Engineer: The target is a class I and II aminotransferase from Actinomycetes, possibly a single domain: MHVSEQRARYADRRLALRAALEAHGFRIEHSEASLYLWATRDEPCWDTVAYLAERGILVAPGDFYGPAGASFVRVAFTATDERVAAAVKRLS

The starting minibinder is: SLREILAIPERMLEEGDAIILAPLDIPFGDDDDDDDDDDDERDRRKLRRYIRHLRRKIAAAQQ

Co-folded model of the target and the binder:
């Protein structure tokens, strides 16, 4: 298996989660070198944390990364493929 | 507002089905070979660590 095929599998997980978040009104500002998504619903970050928590998903409030993060959350890909797929299903 | 913030992960811990996608220094699976733990208990351990970490960050932000 080539490295490009392994990268495609990681990209597929990221794309699926990104698409699910966008369907819930998220706008995502990302860095391809980053292990996380920087996402906003244009509301205070703690309201966004509560929104996802109602769906069983816990993310980090952007508040802790400076004033520019007040309306953002940080979503990591440190979970297993199974847990990421479960999160996508909860958002569907 | 601090109480509202902490209530979110605390309620998730009580309900027992949280998926944690926060980029924190919370170790995942550093004792994966322990036969006494199942997947649900590992997730609850991660969530308790998240709550502790969040409390530290909130306290630091209020300095």
């Amino acid at each position: 298996m080539h490295v490009s095929e392994q990268r495609a599998r990681y990209a597929d997980r990221r794309l699926a989660l990104r698409a699910a978040l966008e369907a819930h009104g998220f706008r995502i500002e990302h860095s391809e070198a980053s292990l996380y998504l920087w996402a906003t619903r244009d509301e205070p970050c703690w309201d966004t944390v509560a929104y996802l928590a109602e769906r069983g998903i816990l993310v980090a409030p952007g508040d802790f990364y400076g004033p520019a993060g007040a309306s953002f959350v940080r979503v990591a890909f440190t979970a297993t493929d199974e847990r990421v797929a479960a999160a996508v299903k909860r958002l569907s | 507002s601090l109480r509202e913030i902490l209530a979110i992960p605390e309620r998730m811990l009580e309900e027992g089905d949280a998926i944690i996608l926060a980029p924190l220094d919370i170790p995942f699976g550093d004792d994966d070979d322990d036969d006494d733990d199942d997947d649900d208990e590992r997730d609850r351990r991660k969530l308790r660590r998240y709550i502790r970490h969040l409390r530290r960050k909130i306290a630091a932000a209020q300095q």

Where do they meet?

Analyst: The binder's loop pairs backbone to backbone with target G56, L58 and A76. Its first helix lies against target W46, A50 and A53, and its second reaches W46, F64 and R83. All structures and binding outcomes here are computed predictions, not measurements.

Engineer: The first step is P9L, A22L and I26L. P9 in the first helix grazes target L58. In the loop, A22 bonds to target L58's backbone and touches V59 and A60, while I26 has no steady partner.

Analyst: Predicted binding is improved, and all three are kept. L9 and L22 pack against target L58, and L26 reaches target F64. Added nonpolar contact probably helps, though no replacement can be credited alone.

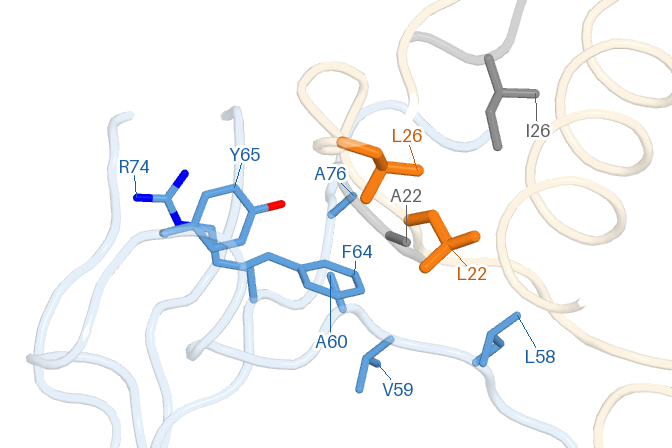
A22L and I26L near target L58, V59, A60 and F64, with old side chains gray, new ones orange and target residues blue. The close-ups each come from a single predicted structure, whose polar contacts are dashed; the description keeps to bonds found in a majority of the models.

Engineer: What about L22K, L26K, F28M and L54F? L22 covers target L58 to A60, loop residues L26 and F28 meet target F64, and second-helix L54 meets target W46.

Analyst: The design ranks far worse and is dropped. No reliable pose emerges, so contacts cannot explain it, but charged lysines plausibly suit these nonpolar surfaces poorly.

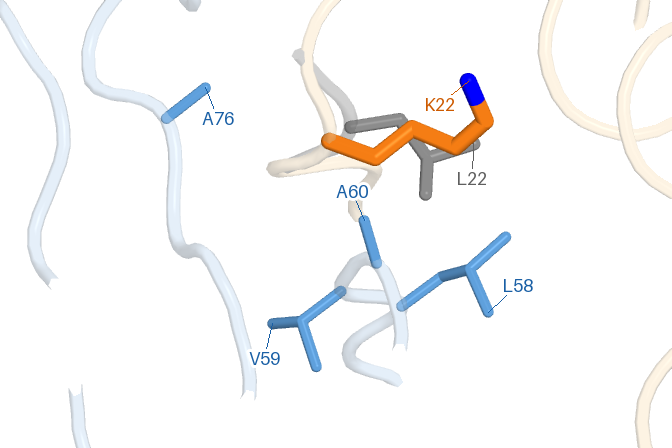
L22K beside target L58, V59, A60 and A76.

Engineer: And L21M with Y50L? Loop residue L21 rests on target I57 and V75. Y50, in the second helix, touches target W46 and L58 and hydrogen-bonds to V59's backbone.

Analyst: Predicted binding is essentially unchanged, so neither is kept. M21 retains leucine's contacts and adds target L17, while L50 exchanges the hydrogen bond for packing on target P61 and F64. Both positions seem to tolerate these nonpolar substitutes.

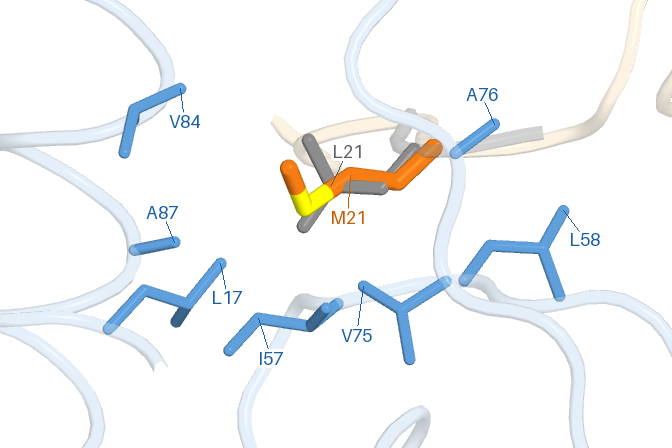
L21M among target L17, I57 and V75.

Engineer: Next come I19G, L21F, L22V and K57R. Loop residue I19 pairs with target G56 and L58 and lies along the helix carrying R83 and R90. L21 and L22 cover target I57 to A60, and second-helix K57 brushes target W46.

Analyst: This underperforms the best design so far in silico. G19 and F21 lose the backbone pairing, V22 touches target I57 and L58, and R57 forms a salt bridge with target D63. The loosened loop probably outweighs that bridge.

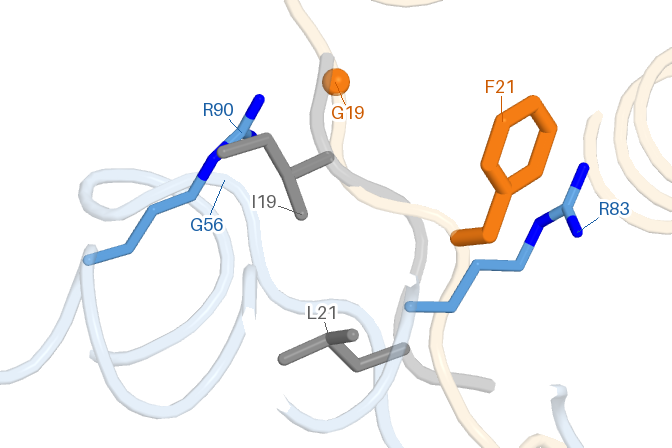
L21F and I19G near target G56, R83 and R90, with the old binder laid onto the new pose.

Engineer: How about M12N, D17M and D43S? First-helix M12 touches target A53 and G56, loop residue D17 has a backbone bond to target R90, and second-helix D43 a salt bridge with target R83.

Analyst: It ranks about the same and is set aside. N12 shifts to target L58, M17 keeps the backbone bond, and S43 loses the bridge, which appears dispensable in this combination.

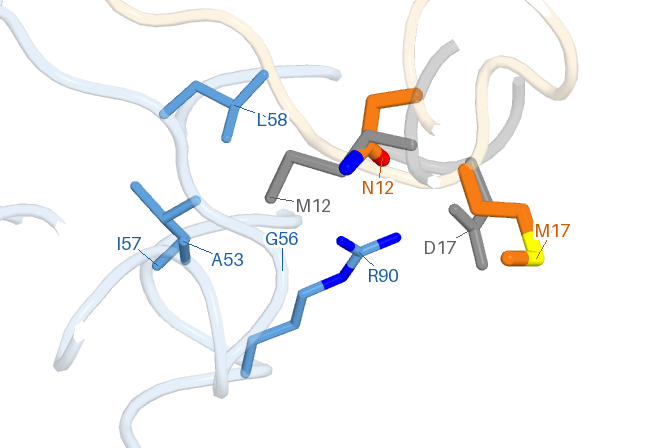
M12N and D17M with target A53, G56, L58 and R90.

Engineer: Take I19V, L21F, P23V and D39E. I19 and L21 pair with the target backbone, loop residue P23 sits on target A60 and A76, and second-helix D39 skims target R83.

Analyst: Predicted affinity decreases. E39 gains a salt bridge with target R83 and V23 touches target V59, but V19 and F21 lie against target L58 without their pairing. The loop appears to slip out of register.

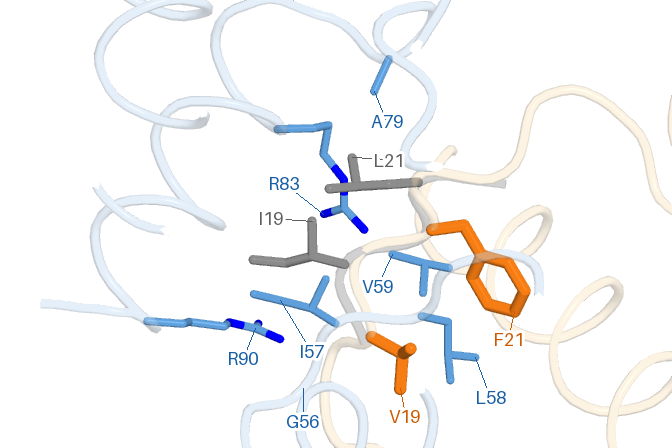
I19V and L21F near target G56, I57, L58 and R83.

Engineer: What of A18P and Y50F? Loop residue A18 only grazes target G56 and R90, and Y50 still bonds to target V59.

Analyst: The pair is predicted to bind better and carries forward. P18 makes a backbone bond to target R83. F50 gives up the hydrogen bond and nestles among target W46, L58, P61 and F64. Proline may stiffen the loop, and phenylalanine may better suit that nonpolar patch.

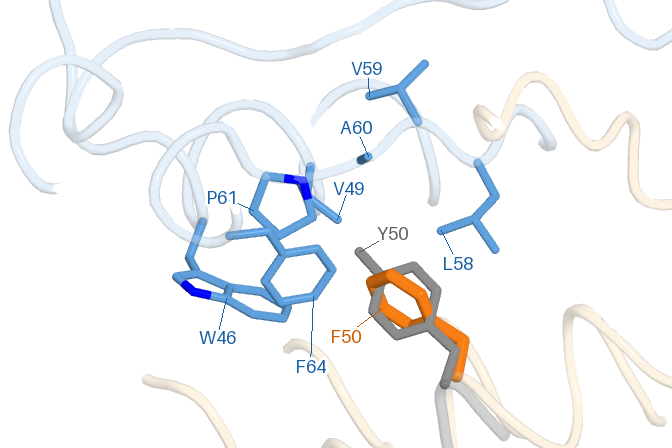
Y50F among target W46, L58, V59, P61 and F64.

Engineer: Then D17N, I20V, R52E and K57R? D17 now has salt bridges with target R83 and R90, and loop residue I20 touches target L58. In the second helix, R52 lacks a steady partner and K57 brushes target W46.

Analyst: Predicted affinity increases, and all four stay. N17 loses the bridges but keeps a backbone bond to target R90, V20 stays on target L58, and E52 remains free. R57 packs on target W46 and bridges to D63, a plausible but unisolated source of the gain.

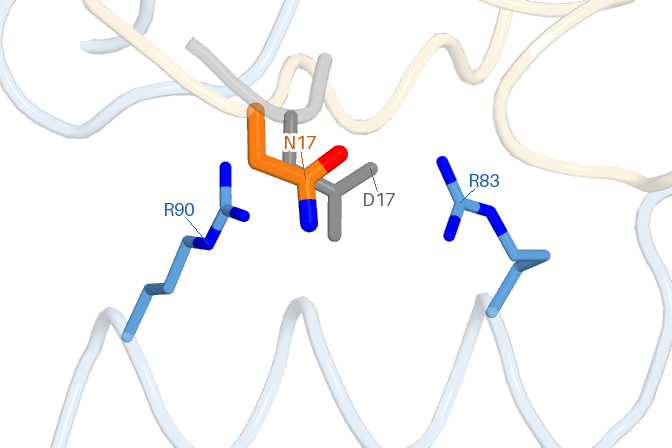
D17N beside target R83 and R90.

Engineer: Consider I5V, L24K, D25N and D33E. First-helix I5 touches target W46. In the loop, L24 touches target T78, D25 hydrogen-bonds to target Y65, and D33 has no lasting contact.

Analyst: This ranks better and becomes the best design so far. V5 still meets target W46, while K24 and E33 hold nothing steadily. N25 packs on target Y65 and makes a backbone bond to it, which may help, though the contacts leave the cause unclear.

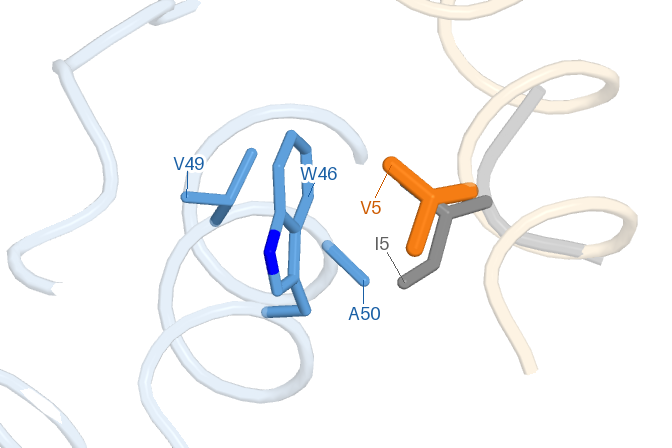
I5V near target W46, V49 and A50.

Engineer: What happens with I8V, D40E, L54N and R57H, all in helices? I8 covers target A50, A53 and E54. Binder D40 skims target R83, L54 meets target W46, and R57 bridges to target D63.

Analyst: Predicted binding is reduced. V8 no longer reaches target A50, H57 loses the bridge, and N54 puts a polar amide against target W46, while E40 changes little. Any of the first three could be responsible.

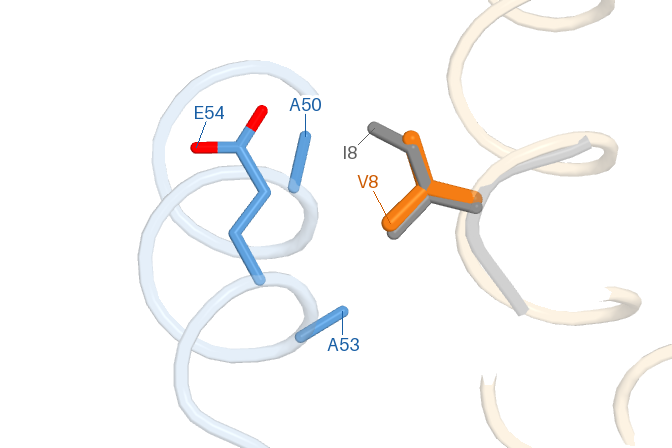
I8V facing target A50, A53 and E54.

Engineer: And I8T, L9A, L21Q and P23S? I8 and L9 lie by target A53, L21 rests on target I57 and V75, and P23 on target A60, R74 and A76.

Analyst: That design is predicted to bind far worse. T8 loses target A50, A9 has no steady partner, and S23 hydrogen-bonds to target R74. Q21 loses both leucine's packing and the backbone bond to target A76, suggesting that an amide suits this nonpolar pocket poorly.

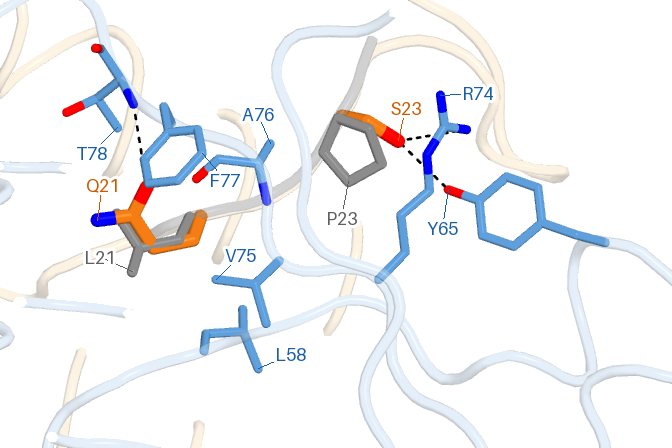
L21Q and P23S near target L58, R74, V75 and A76.

Engineer: The next step is L21F, P23M and D39T. L21 and P23 start from those same contacts, and D39 hydrogen-bonds to target T80 and touches R83.

Analyst: Predicted affinity decreases sharply, and the pose shifts. F21 leaves the pocket for target L58, M23 moves onto target L58 to A60, and T39 keeps only target R83. Lost backbone pairing is again a likely contributor.

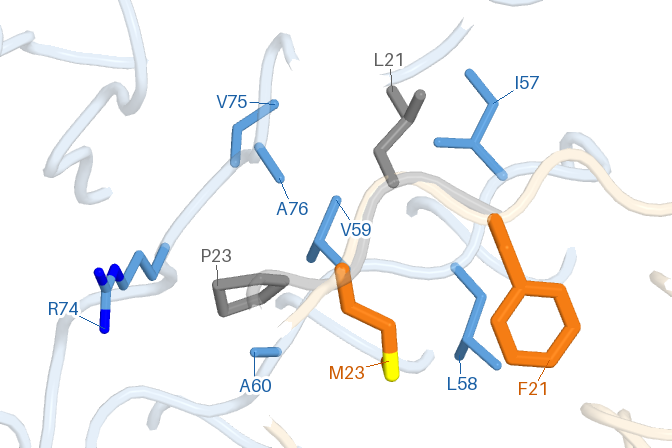
L21F and P23M with target I57, L58, A60 and V75.

Engineer: How do M12Q, V20I, L26T and K46R fare? M12 touches target A53 and G56, V20 target L58, and L26 target F64. Second-helix K46 grazes target T78.

Analyst: They underperform by a wide margin in silico. Q12 bonds to target A53's backbone, I20 stays on target L58, T26 leaves target F64, and R46 holds nothing. Binder P18 and D39 also release target R83. These losses may add up, but none clearly explains so large a drop.

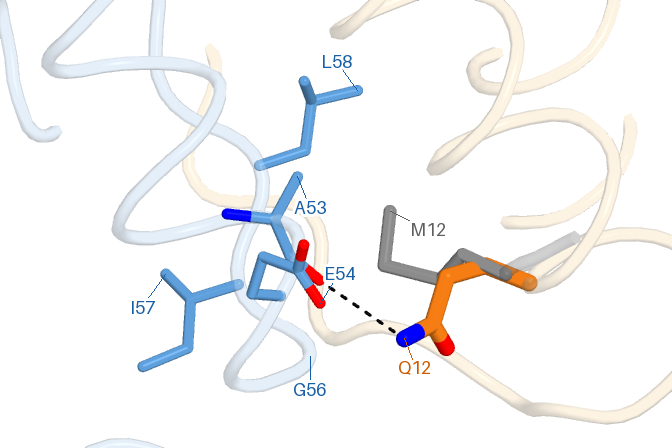
M12Q beside target A53, E54 and G56.

Engineer: Now M12I, P18Y, L21F and P23E. M12 lies on target A53 and G56, P18 bonds to target R83, L21 occupies its pocket, and P23 adjoins target R74.

Analyst: The combination ranks worse. Here F21 does fit the pocket with its pairing intact, and E23 bridges to target R74. However, I12 hardly reaches target A53, Y18 trades target R83 for G56, and binder L26 leaves target F64. The cost may lie in these surrounding contacts.

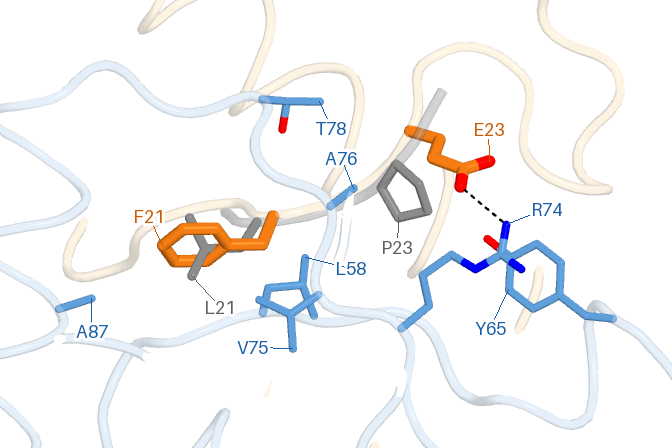
L21F and P23E near target Y65, R74, V75 and A76.

Engineer: What about V5F, P18D, I19Y and L21F? V5 touches target W46, P18 bonds to target R83, and I19 and L21 pair with target G56, L58 and A76.

Analyst: Predicted binding is greatly reduced. F5 spreads along the target helix from W46 to A53 and D18 bridges to target R90, but the binder shifts, and Y19 and F21 lose their pairing. Two aromatic rings may crowd this stretch.

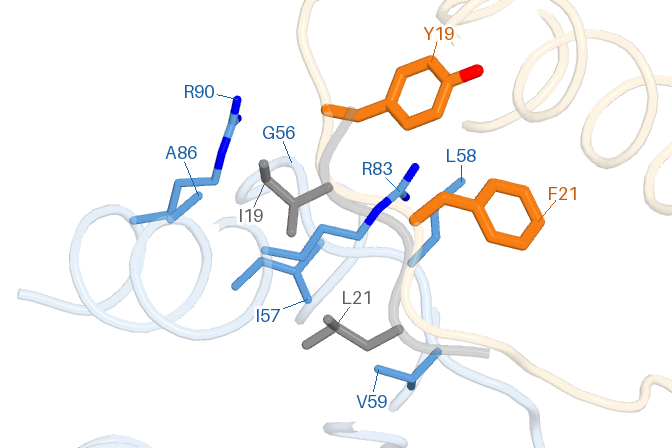
I19Y and L21F near target G56, L58, R83 and R90.

Engineer: And N17V, L21I, D43L and L54T? N17 bonds to target R90, L21 rests on target I57 and V75, D43 bridges to target R83, and L54 meets target W46.

Analyst: This ranks far worse. V17 disengages, L43 touches target R83 without a bridge, and T54 scarcely reaches target W46. I21 loses target V75 and A76, perhaps because branching near the backbone fits poorly, although the other replacements may contribute.

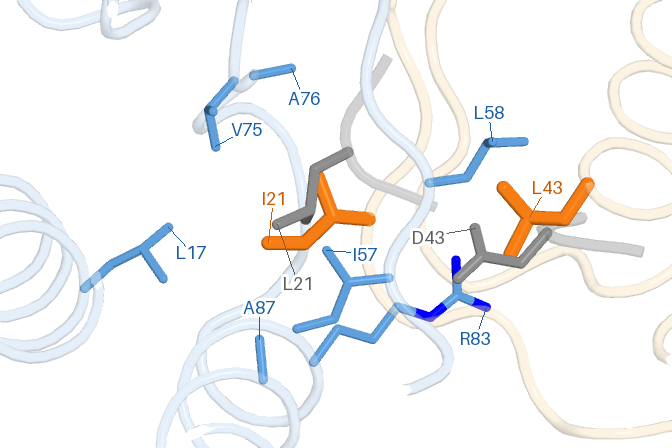
L21I and D43L with target I57, V75, R83 and A87.

Engineer: What do V20Q and N25W do? V20 lies on target L58, and N25 packs on target Y65 with a backbone bond to it.

Analyst: The design is predicted to bind far worse. Q20 still touches target L58, W25 keeps the bond but loses the packing, and binder D39 releases target T80. Such modest changes do not explain the size of the drop.

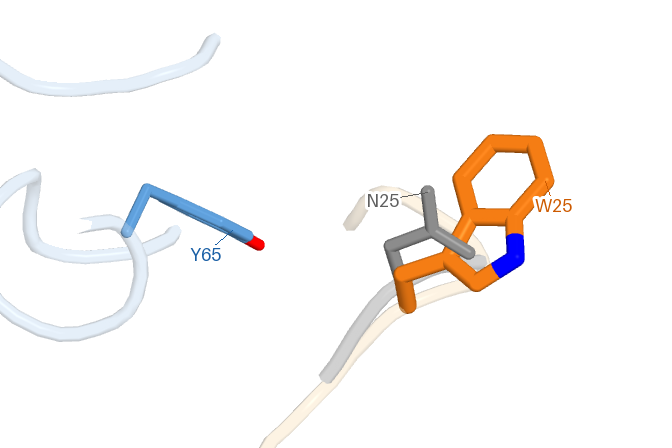
N25W beside target Y65.

Engineer: Which design is best overall?

Analyst: The one carrying I5V, P9L, D17N, A18P, I20V, A22L, L24K, D25N, I26L, D33E, Y50F, R52E and K57R. It is predicted to bind far better than the start, with a confidently modelled interface: SLREVLAILERMLEEGNPIVLLPKNLPFGDDDEDDDDDDDERDRRKLRRFIEHLRRRIAAAQQ

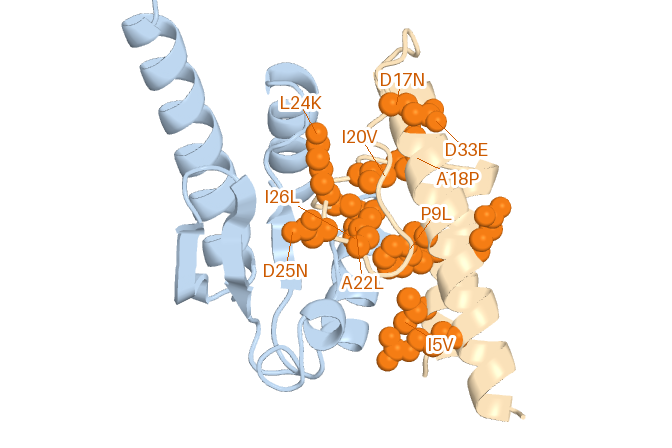
The whole final complex, with the target pale blue, the binder pale orange and side chains that differ from the start as orange spheres.

Engineer: So what does this target want from a binder?

Analyst: The predictions favor a loop paired with the backbone of target G56, L58 and A76, carried by binder I19 and L21 and flanked by P18, V20, L22 and P23. Position 21 suits leucine or methionine against target I57 and V75. Every design with phenylalanine, glutamine or isoleucine there ranks worse, as does every one replacing I19 or P23, though always alongside other replacements.

Around that loop, they favor nonpolar cover for target W46, L58 and F64, supplied by binder V5, L22, L26, F50 and L54. At the edges, they favor binder N25 against target Y65 and R57 against target D63. They disfavor lysines on the nonpolar patches, and new salt bridges do not appear to compensate for lost backbone pairing.